Shaping a nanobody against a DUF1425 protein

The surface this nanobody covers is made mostly of proline-rich loops, with a hydrophobic patch on the neighboring strands and a few charged side chains. It belongs to a DUF1425 domain-containing protein from Rhodospirillales. Structures and binding changes alike come from a computer model and its scoring, not from lab measurements.

The target sequence, which may be one domain of the protein: MIAIGLGLGLTACAPVPPPPAPPPTDPRVFILPDVPITADAPAVSTQAGLLRVTVRLVNRTPMDIPVVATTDWADAQGRPIRSTVSAPRRLTVPRFGDAVVDSVAPRATAAAFRVRVEFDPAAP

The starting nanobody, numbered sequentially along the chain rather than by an antibody scheme: QVQLQESGGGLVQAGGSLRLSCAASGNISSNMPMGWYRQAPGKEREFVAGIYRSRTFYADSVKGRFTISRDNAKNTVYLQMNSLKPEDTAVYYCAALDLSTARYYWGQGTQVTVSS

Computed backbone of the complex, before any changes:
């Protein structure tokens, strides 16, 4: 075996400060515990008078991660907007990469949202 | 801190089998995907197999021949390598990813040599 690291400084490590704490998880994005990805804080904007939510999902694993993302909307009083027929978004977060979930509210009365991300049950 | 120690490498004839083990110690949690990478001479390190909770993942080149498994009580991940080919010759590295810190941990590697 060729031990490329011997004598080349692979073992010459000064004490390393602890890595910074990760940013707090945004409660408006819920990634189920068995999904090995993270999310950036949602970006919220307006499109034609409707809320638009963009969530960047980050995959630091070497595995493509197929997910289903569901966005639930609520009005200013917290009442669910249940008459919406929003299809869940099916996407794959590529290995060592990211993917974007982009959702537009079904009604102008939407004032709040929650994005839920789970493994795609139809994937292997 | 997490420490990973590989074992089970060696020399084997083509068509043979080996089982690699990766013992993890330190602050191990169920929130850590674990897996195997390999690096052949002159090539980049490549993903071989991964396990996270109940899910397993394989590179196309090893599907059907390699099986990854995990013994949570022993904090050990195994790679069963069957039907070995000379192109499987490489240093095999165990890796763990802490999802909460985005930090990767690596073992020192174990040599697998498949002779024809």
């Amino acid at each position: 075996m060729i031990a490329i690291g011997l004598g080349l400084g692979l073992t010459a490590c000064a004490p390393v400060p602890p890595p910074p704490a990760p940013p707090p998880t945004d409660p408006r994005v819920f990634i189920l515990p068995d999904v090995p990805i993270t999310a950036d804080a949602p970006a919220v904007s307006t499109q034609a008078g409707l809320l638009r939510v963009t969530v960047r999902l980050v995959n630091r694993t070497p595995m493509d991660i197929p997910v289903v993302a569901t966005t639930d909307w609520a009005d200013a009083q917290g009442r669910p907007i249940r008459s919406t027929v929003s299809a869940p978004r099916r996407l794959t977060v590529p290995r060592f990469g990211d993917a974007v979930v982009d959702s537009v509210a079904p009604r102008a009365t939407a004032a709040a949202f929650r994005v839920r991300v789970e493994f795609d049950p139809a994937a292997p | 801190q997490v420490q990973l120690q590989e074992s089970g490498g060696g020399l084997v004839q083509a068509g043979g089998s080996l089982r690699l083990s990766c013992a993890a110690s330190g602050n191990i949690s169920s929130n850590m995907p674990m897996g195997w990478y390999r690096q052949a001479p002159g090539k980049e390190r490549e993903f071989v197999a991964g396990i996270y909770r109940s899910r397993t993942f394989y590179a196309d080149s090893v599907k059907g021949r390699f099986t990854i498994s995990r013994d949570n009580a022993k904090n050990t991940v195994y790679l069963q390598m069957n039907s070995l080919k000379p192109e499987d010759t490489a240093v095999y590295y165990c890796a763990a990813l802490d999802l909460s810190t985005a930090r990767y941990y690596w073992g020192q590697g174990t040599q697998v040599t498949v002779s024809s």

At the start, the binder's CDR2 loop lays Y52 and R53 against the target loop from P33 to P36. Its R55 forms a salt bridge with target D34, and its F57 covers target M63, I65 and F119. Framework residues Y37 and F47 meet target P62, while CDR3 lies mainly around target R60. All mutations below are in the binder, and each design builds on the best design so far.

1. What does R55Y+F57N do in CDR2? Computed binding goes down, and the starting design stays. R55 pairs with target D34 and touches F119, while F57 lies on the hydrophobic patch. The mutant has no reliable pose, so its contacts are unknown. Tyrosine cannot form the salt bridge and asparagine is a small, polar substitute for a phenyl ring, so either could be responsible.

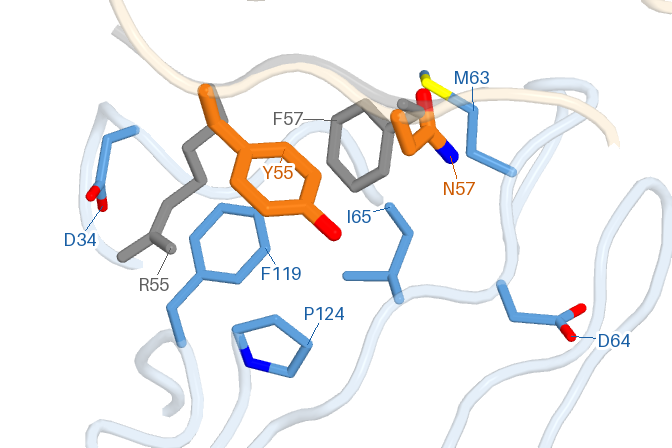
R55Y+F57N near target D34, M63, I65 and F119, with old side chains in gray, new ones in orange and target residues in blue. In every panel, a dashed line is a polar contact in that particular model; only those that persist from model to model count as bonds in the text.

2. How does Y52R+A102P fare? It is expected to be a weaker binder and is set aside. In CDR2, Y52 lies along target D34, V35 and P36 and hydrogen bonds to the backbone of target P33. In CDR3, A102 touches target R60. The mutant cannot be placed with confidence. Arginine may fit that loop less well than a flat ring, or proline may constrain CDR3 awkwardly.

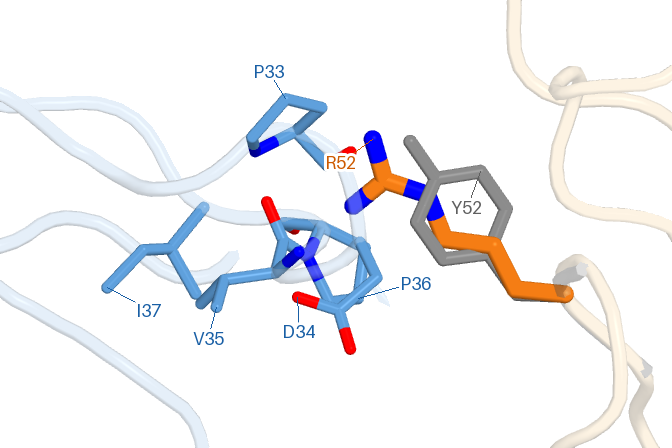
Y52R beside the target stretch from P33 to I37.

3. What happens with R55K+Y104E? The design is inferior by the score, and neither mutation is kept. Its pose is uncertain. Lysine retains the charge of R55 but lacks the flat, forked tip that can pair with target D34 while lying against F119. Glutamate removes the Y104 side chain in CDR3, which touches target F96 and hydrogen bonds to the R60 backbone. The two effects cannot be separated.

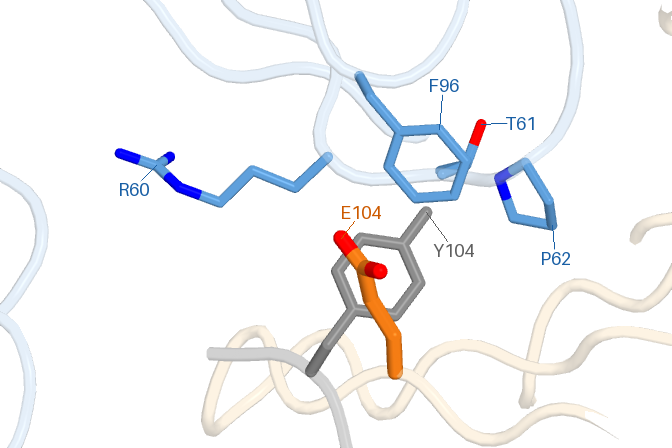
Y104E with target R60, T61, P62 and F96.

4. What about R53Y on its own? Computed binding rises sharply, making this the best design so far. The CDR2 arginine touches target P33 and hydrogen bonds to its backbone. Tyrosine gives up that bond and rests against both target P33 and D34, while binder Y104 loses its contact with target F96. This loop may prefer a neutral neighbor to a long, charged one, though the contacts alone do not explain so large a gain.

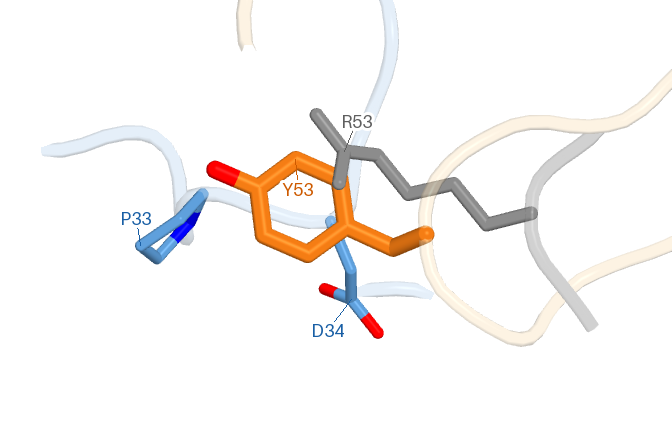
R53Y next to target P33 and D34.

5. How does CDR3 respond to L97W+Y104R? The modelled interface deteriorates badly, so the R53Y design stands. L97 leans on target R60 and Y104 bonds to that residue's backbone, but no dependable pose emerges for their replacements. Tryptophan may be too bulky for the leucine's place, and a new arginine could be repelled by target R60.

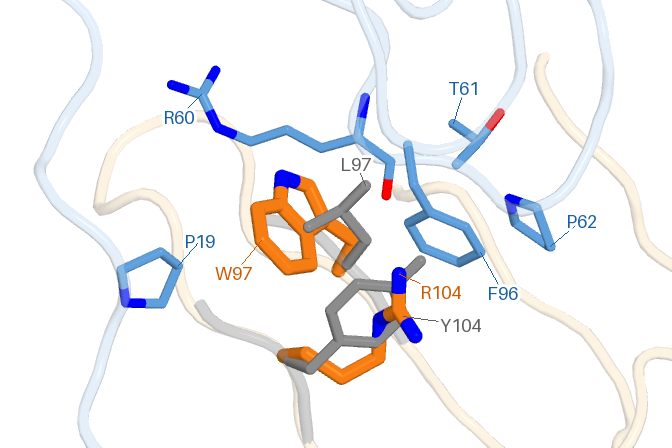
L97W+Y104R near target P19, R60, P62 and F96.

6. Where does R55L+A102F lead? It is expected to reduce affinity greatly and is dropped. Leucine cannot maintain the salt bridge from R55 to target D34. A102, which now sits against target P22 and R60, swaps a methyl group for a large aromatic side chain. Lost charge pairing and crowding are both plausible, but the predicted placement is too doubtful to distinguish them.

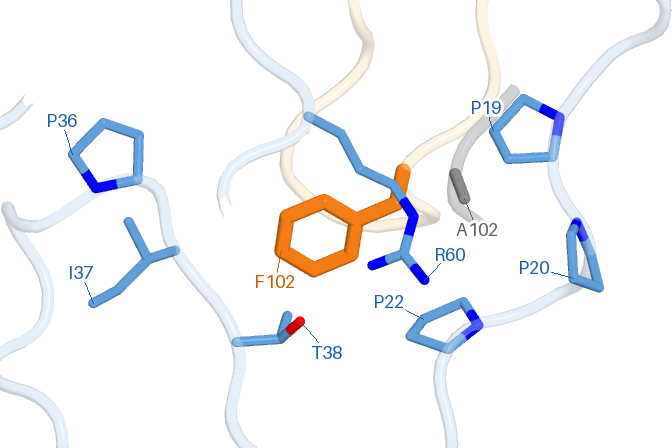
A102F among target P19, P20, P22, T38 and R60.

7. What is the effect of L97S? Computed binding falls steeply, and leucine stays. L97 rests against target R60, and with serine there the nanobody has no convincing pose. Because this is a single mutation, the loss belongs to position 97. Arginine has a hydrocarbon stem beneath its charged tip, and a small, polar serine probably cannot cover it as leucine can.

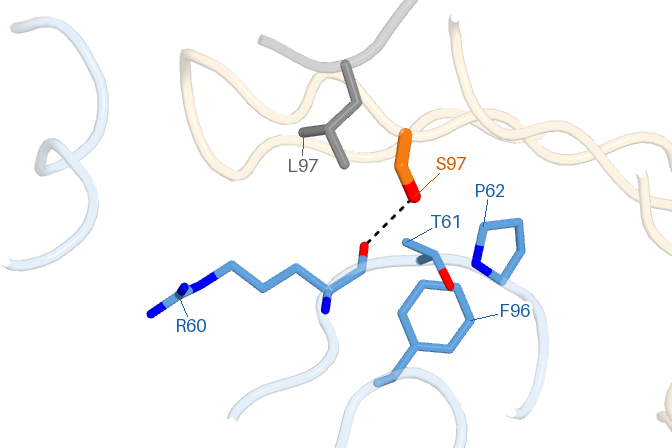
L97S with target R60, T61, P62 and F96.

8. How does T101R+Y104F compare? It is far inferior by the score and is not carried forward. In CDR3, T101 only grazes target P19 to P22, while Y104 hydrogen bonds to the target R60 backbone. The new contacts cannot be read reliably. Phenylalanine lacks the hydroxyl for that bond, and a long, charged arginine may sit poorly beside the prolines, but neither cause is isolated.

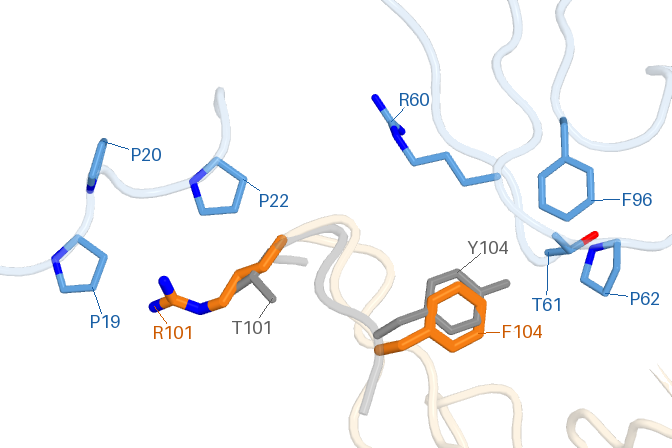
T101R+Y104F near target P19, P20, P22, R60 and F96.

9. What comes of P33W+R103Q? The modelled interface improves, and this becomes the best design so far. The binder's own P33, in CDR1, hardly reaches target P36, whereas tryptophan spans target P36, T61 and P62. In CDR3, R103 brushes target P19, and glutamine has no consistent contact in this design. Binder Y52 picks up target V35 but loses its bond to the target P33 backbone, and binder F57 picks up target P36. A broad ring bridging two target loops is an appealing explanation, although R103Q may contribute too.

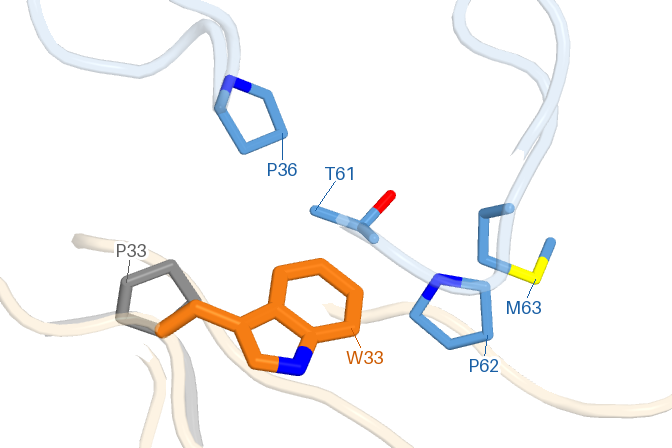
Binder P33W with target P36, T61, P62 and M63.

10. What does W33P+Y53G change? The result is expected to be a much weaker binder, so W33 and Y53 stay. The pair removes the tryptophan lying across target P36, T61 and P62 and the tyrosine against target P33 and D34, leaving no trustworthy pose. Losing both rings probably costs too much packing, and glycine may also loosen CDR2.

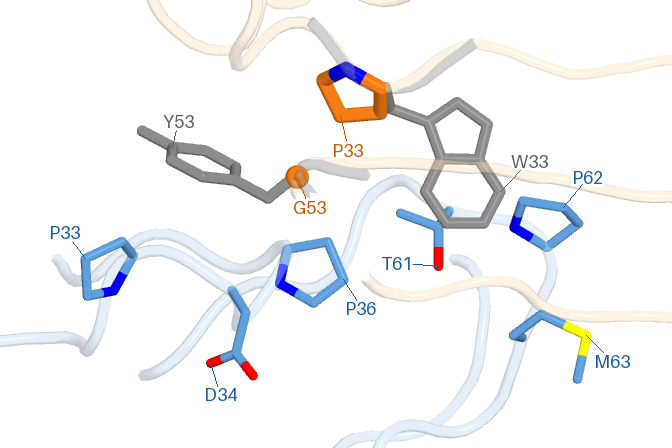
Binder W33P+Y53G near target P33, D34, P36, T61 and P62.

11. How do the isomer swaps L97I+L99I turn out? Computed binding goes down, and both CDR3 leucines are retained. Where L97 presses on target R60, I97 only skims R60 and P62. I99 keeps the contact with target P36 and adds I37, T38 and a hydrogen bond from its own backbone to R60. More contacts at one position do not guarantee a better design. Looser packing at 97, where the side chain now branches closer to the backbone, may outweigh them.

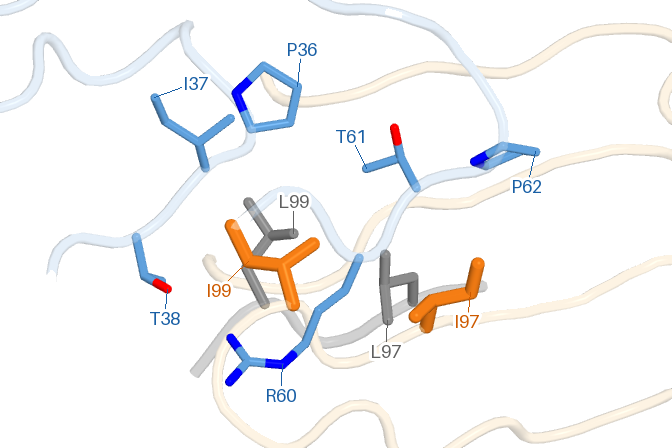
L97I+L99I with target P36, I37, T38, R60 and P62.

12. What follows from F57L+L99F? The pair is expected to reduce affinity substantially and is discarded. F57 covers target P36, M63, I65 and F119, and L99 also meets P36. The mutant's position on the target is unresolved. Both sites remain hydrophobic, which suggests that shape matters: leucine may cover too little of the patch at 57, or phenylalanine may be too large at 99.

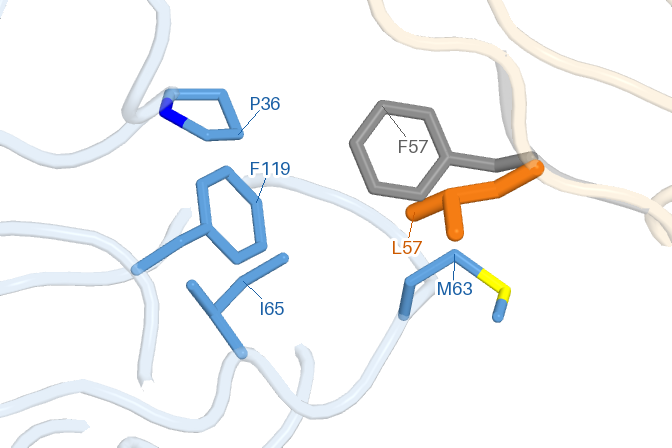
F57L beside target P36, M63, I65 and F119.

13. How does W33M+L97F perform? The modelled interface deteriorates, leaving the best design so far unchanged. Methionine touches target T61 and M63 but gives up the tryptophan's contacts with P36 and P62. F97 keeps target R60 and adds T61. Elsewhere, binder F57 loses target P36, and binder A102 and Y104 lose their respective packing and hydrogen bond with target R60. The pair seems to disturb the fit well beyond the mutated sites.

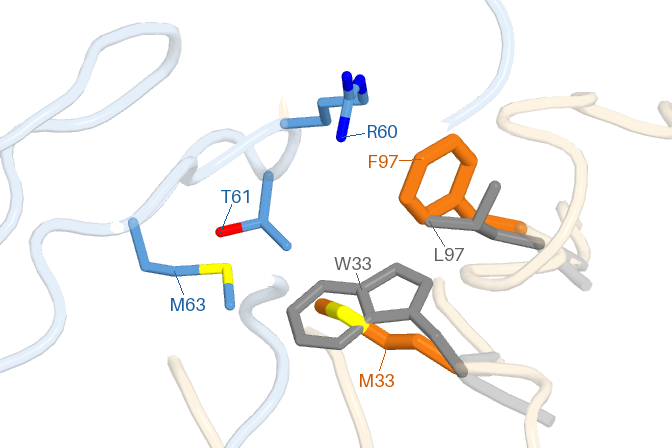
W33M+L97F with target R60, T61 and M63.

14. What is the result of Y53N+Y104Q? It is expected to enhance affinity, and both mutations enter the best design so far. N53 trades the tyrosine's packing against target P33 and D34 for a hydrogen bond to the target P33 backbone. Q104 loses the bond to target R60 and finds no regular partner. However, the backbone of binder L99 now bonds to R60, and binder T101 settles against target P22. A compact, neutral donor at 53, a slightly reseated CDR3, or both could account for the gain.

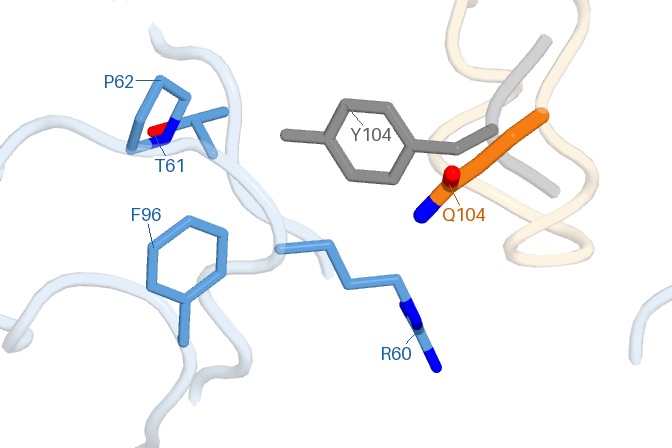
Y104Q near target R60, T61, P62 and F96.

15. What does L99T do? This design is inferior by the score, so L99 remains. Threonine preserves the backbone hydrogen bond to target R60, which needs no particular side chain, but loses the leucine's contact with target P36. Binder W33 gains a contact with target M63. The likely cost is that a shorter, more polar residue no longer reaches the proline ring.

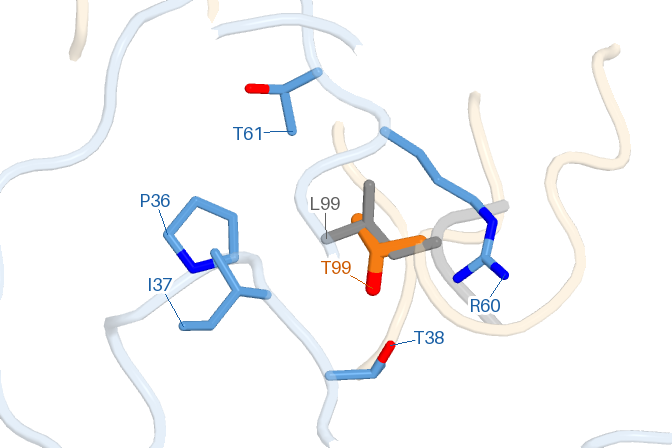
L99T with target P36, I37, T38 and R60.

16. How does CDR2 take F57I+Y58L? Computed binding drops a long way, and neither mutation is adopted. F57 spans target P36, M63, I65 and F119, while Y58 makes only glancing contact with M63. No clear binding mode is predicted for the mutant. Loss of the F57 ring is the likelier cause given its reach, but Y58 could be supporting the nanobody's own structure.

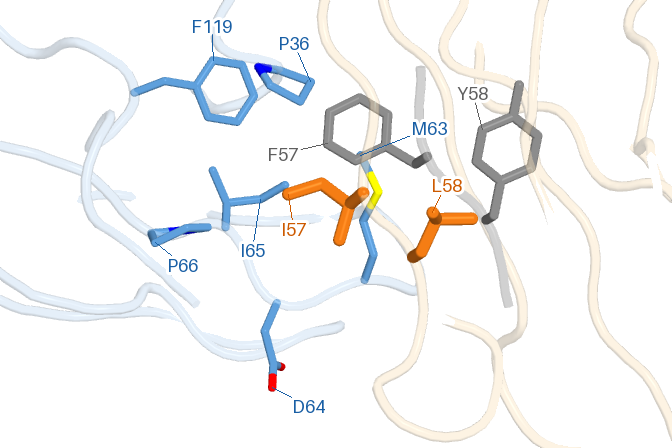
F57I+Y58L near target P36, M63, I65 and F119.

17. What happens with L97F alone? It is expected to be a far weaker binder and is not kept. Leucine sits against target R60, whereas phenylalanine scarcely meets it, and the nanobody shifts on the target. Together with the serine result, this suggests that position 97 needs a particular size and shape as well as hydrophobicity.

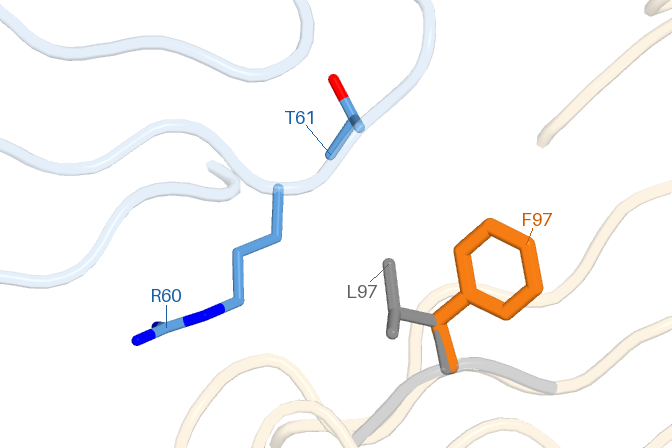
L97F beside target R60 and T61.

The best design overall is design 14, which differs from the start by P33W+R53N+R103Q+Y104Q. It is expected to be a much stronger binder than the starting nanobody, and its interface is predicted with confidence.

Its sequence: QVQLQESGGGLVQAGGSLRLSCAASGNISSNMWMGWYRQAPGKEREFVAGIYNSRTFYADSVKGRFTISRDNAKNTVYLQMNSLKPEDTAVYYCAALDLSTAQQYWGQGTQVTVSS

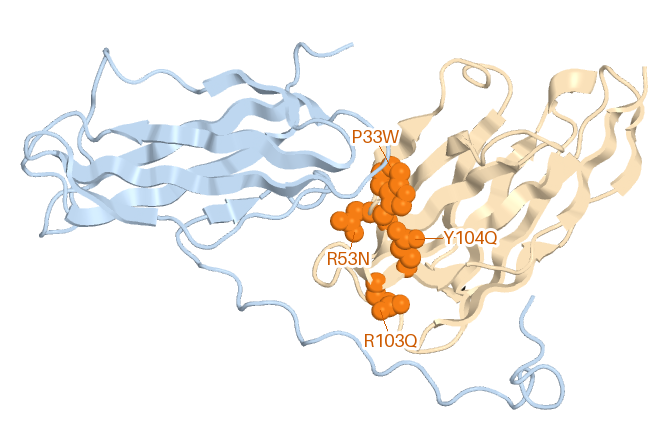
The whole final complex, with the target in pale blue, the binder in pale orange and the side chains that differ from the start as orange spheres.

The predictions favor a binder that covers this target's prolines and hydrophobic patch with broad rings. Binder W33 bridges target P36, T61 and P62, Y52 lies along target D34 to P36, and F57 spans target P36, M63, I65 and F119. Framework Y37 and F47, never varied here, cover target P62, and binder R55 supplies the charge partner for target D34. Every design that replaces W33, Y52, R55 or F57 has lower computed binding, though always with a second mutation present.

In CDR3, the predictions favor leucine at 97 against target R60 and at 99 against target P36, and single mutations support both. Around the rest of the interface they favor neutral side chains: small T101 and A102 by target P22 and R60 respectively, Q103, which touches target P19 in the final model, and glutamine at 104, where a direct contact appears dispensable. At binder position 53, the favored designs carry tyrosine for packing or asparagine for a hydrogen bond to the target backbone.

The clearest changes to avoid are making L97 small and polar or aromatic, and shortening L99 to threonine. With less certainty, the predictions also argue against stripping the central rings, breaking the salt bridge to target D34, and putting bulky residues at binder positions 101 and 102.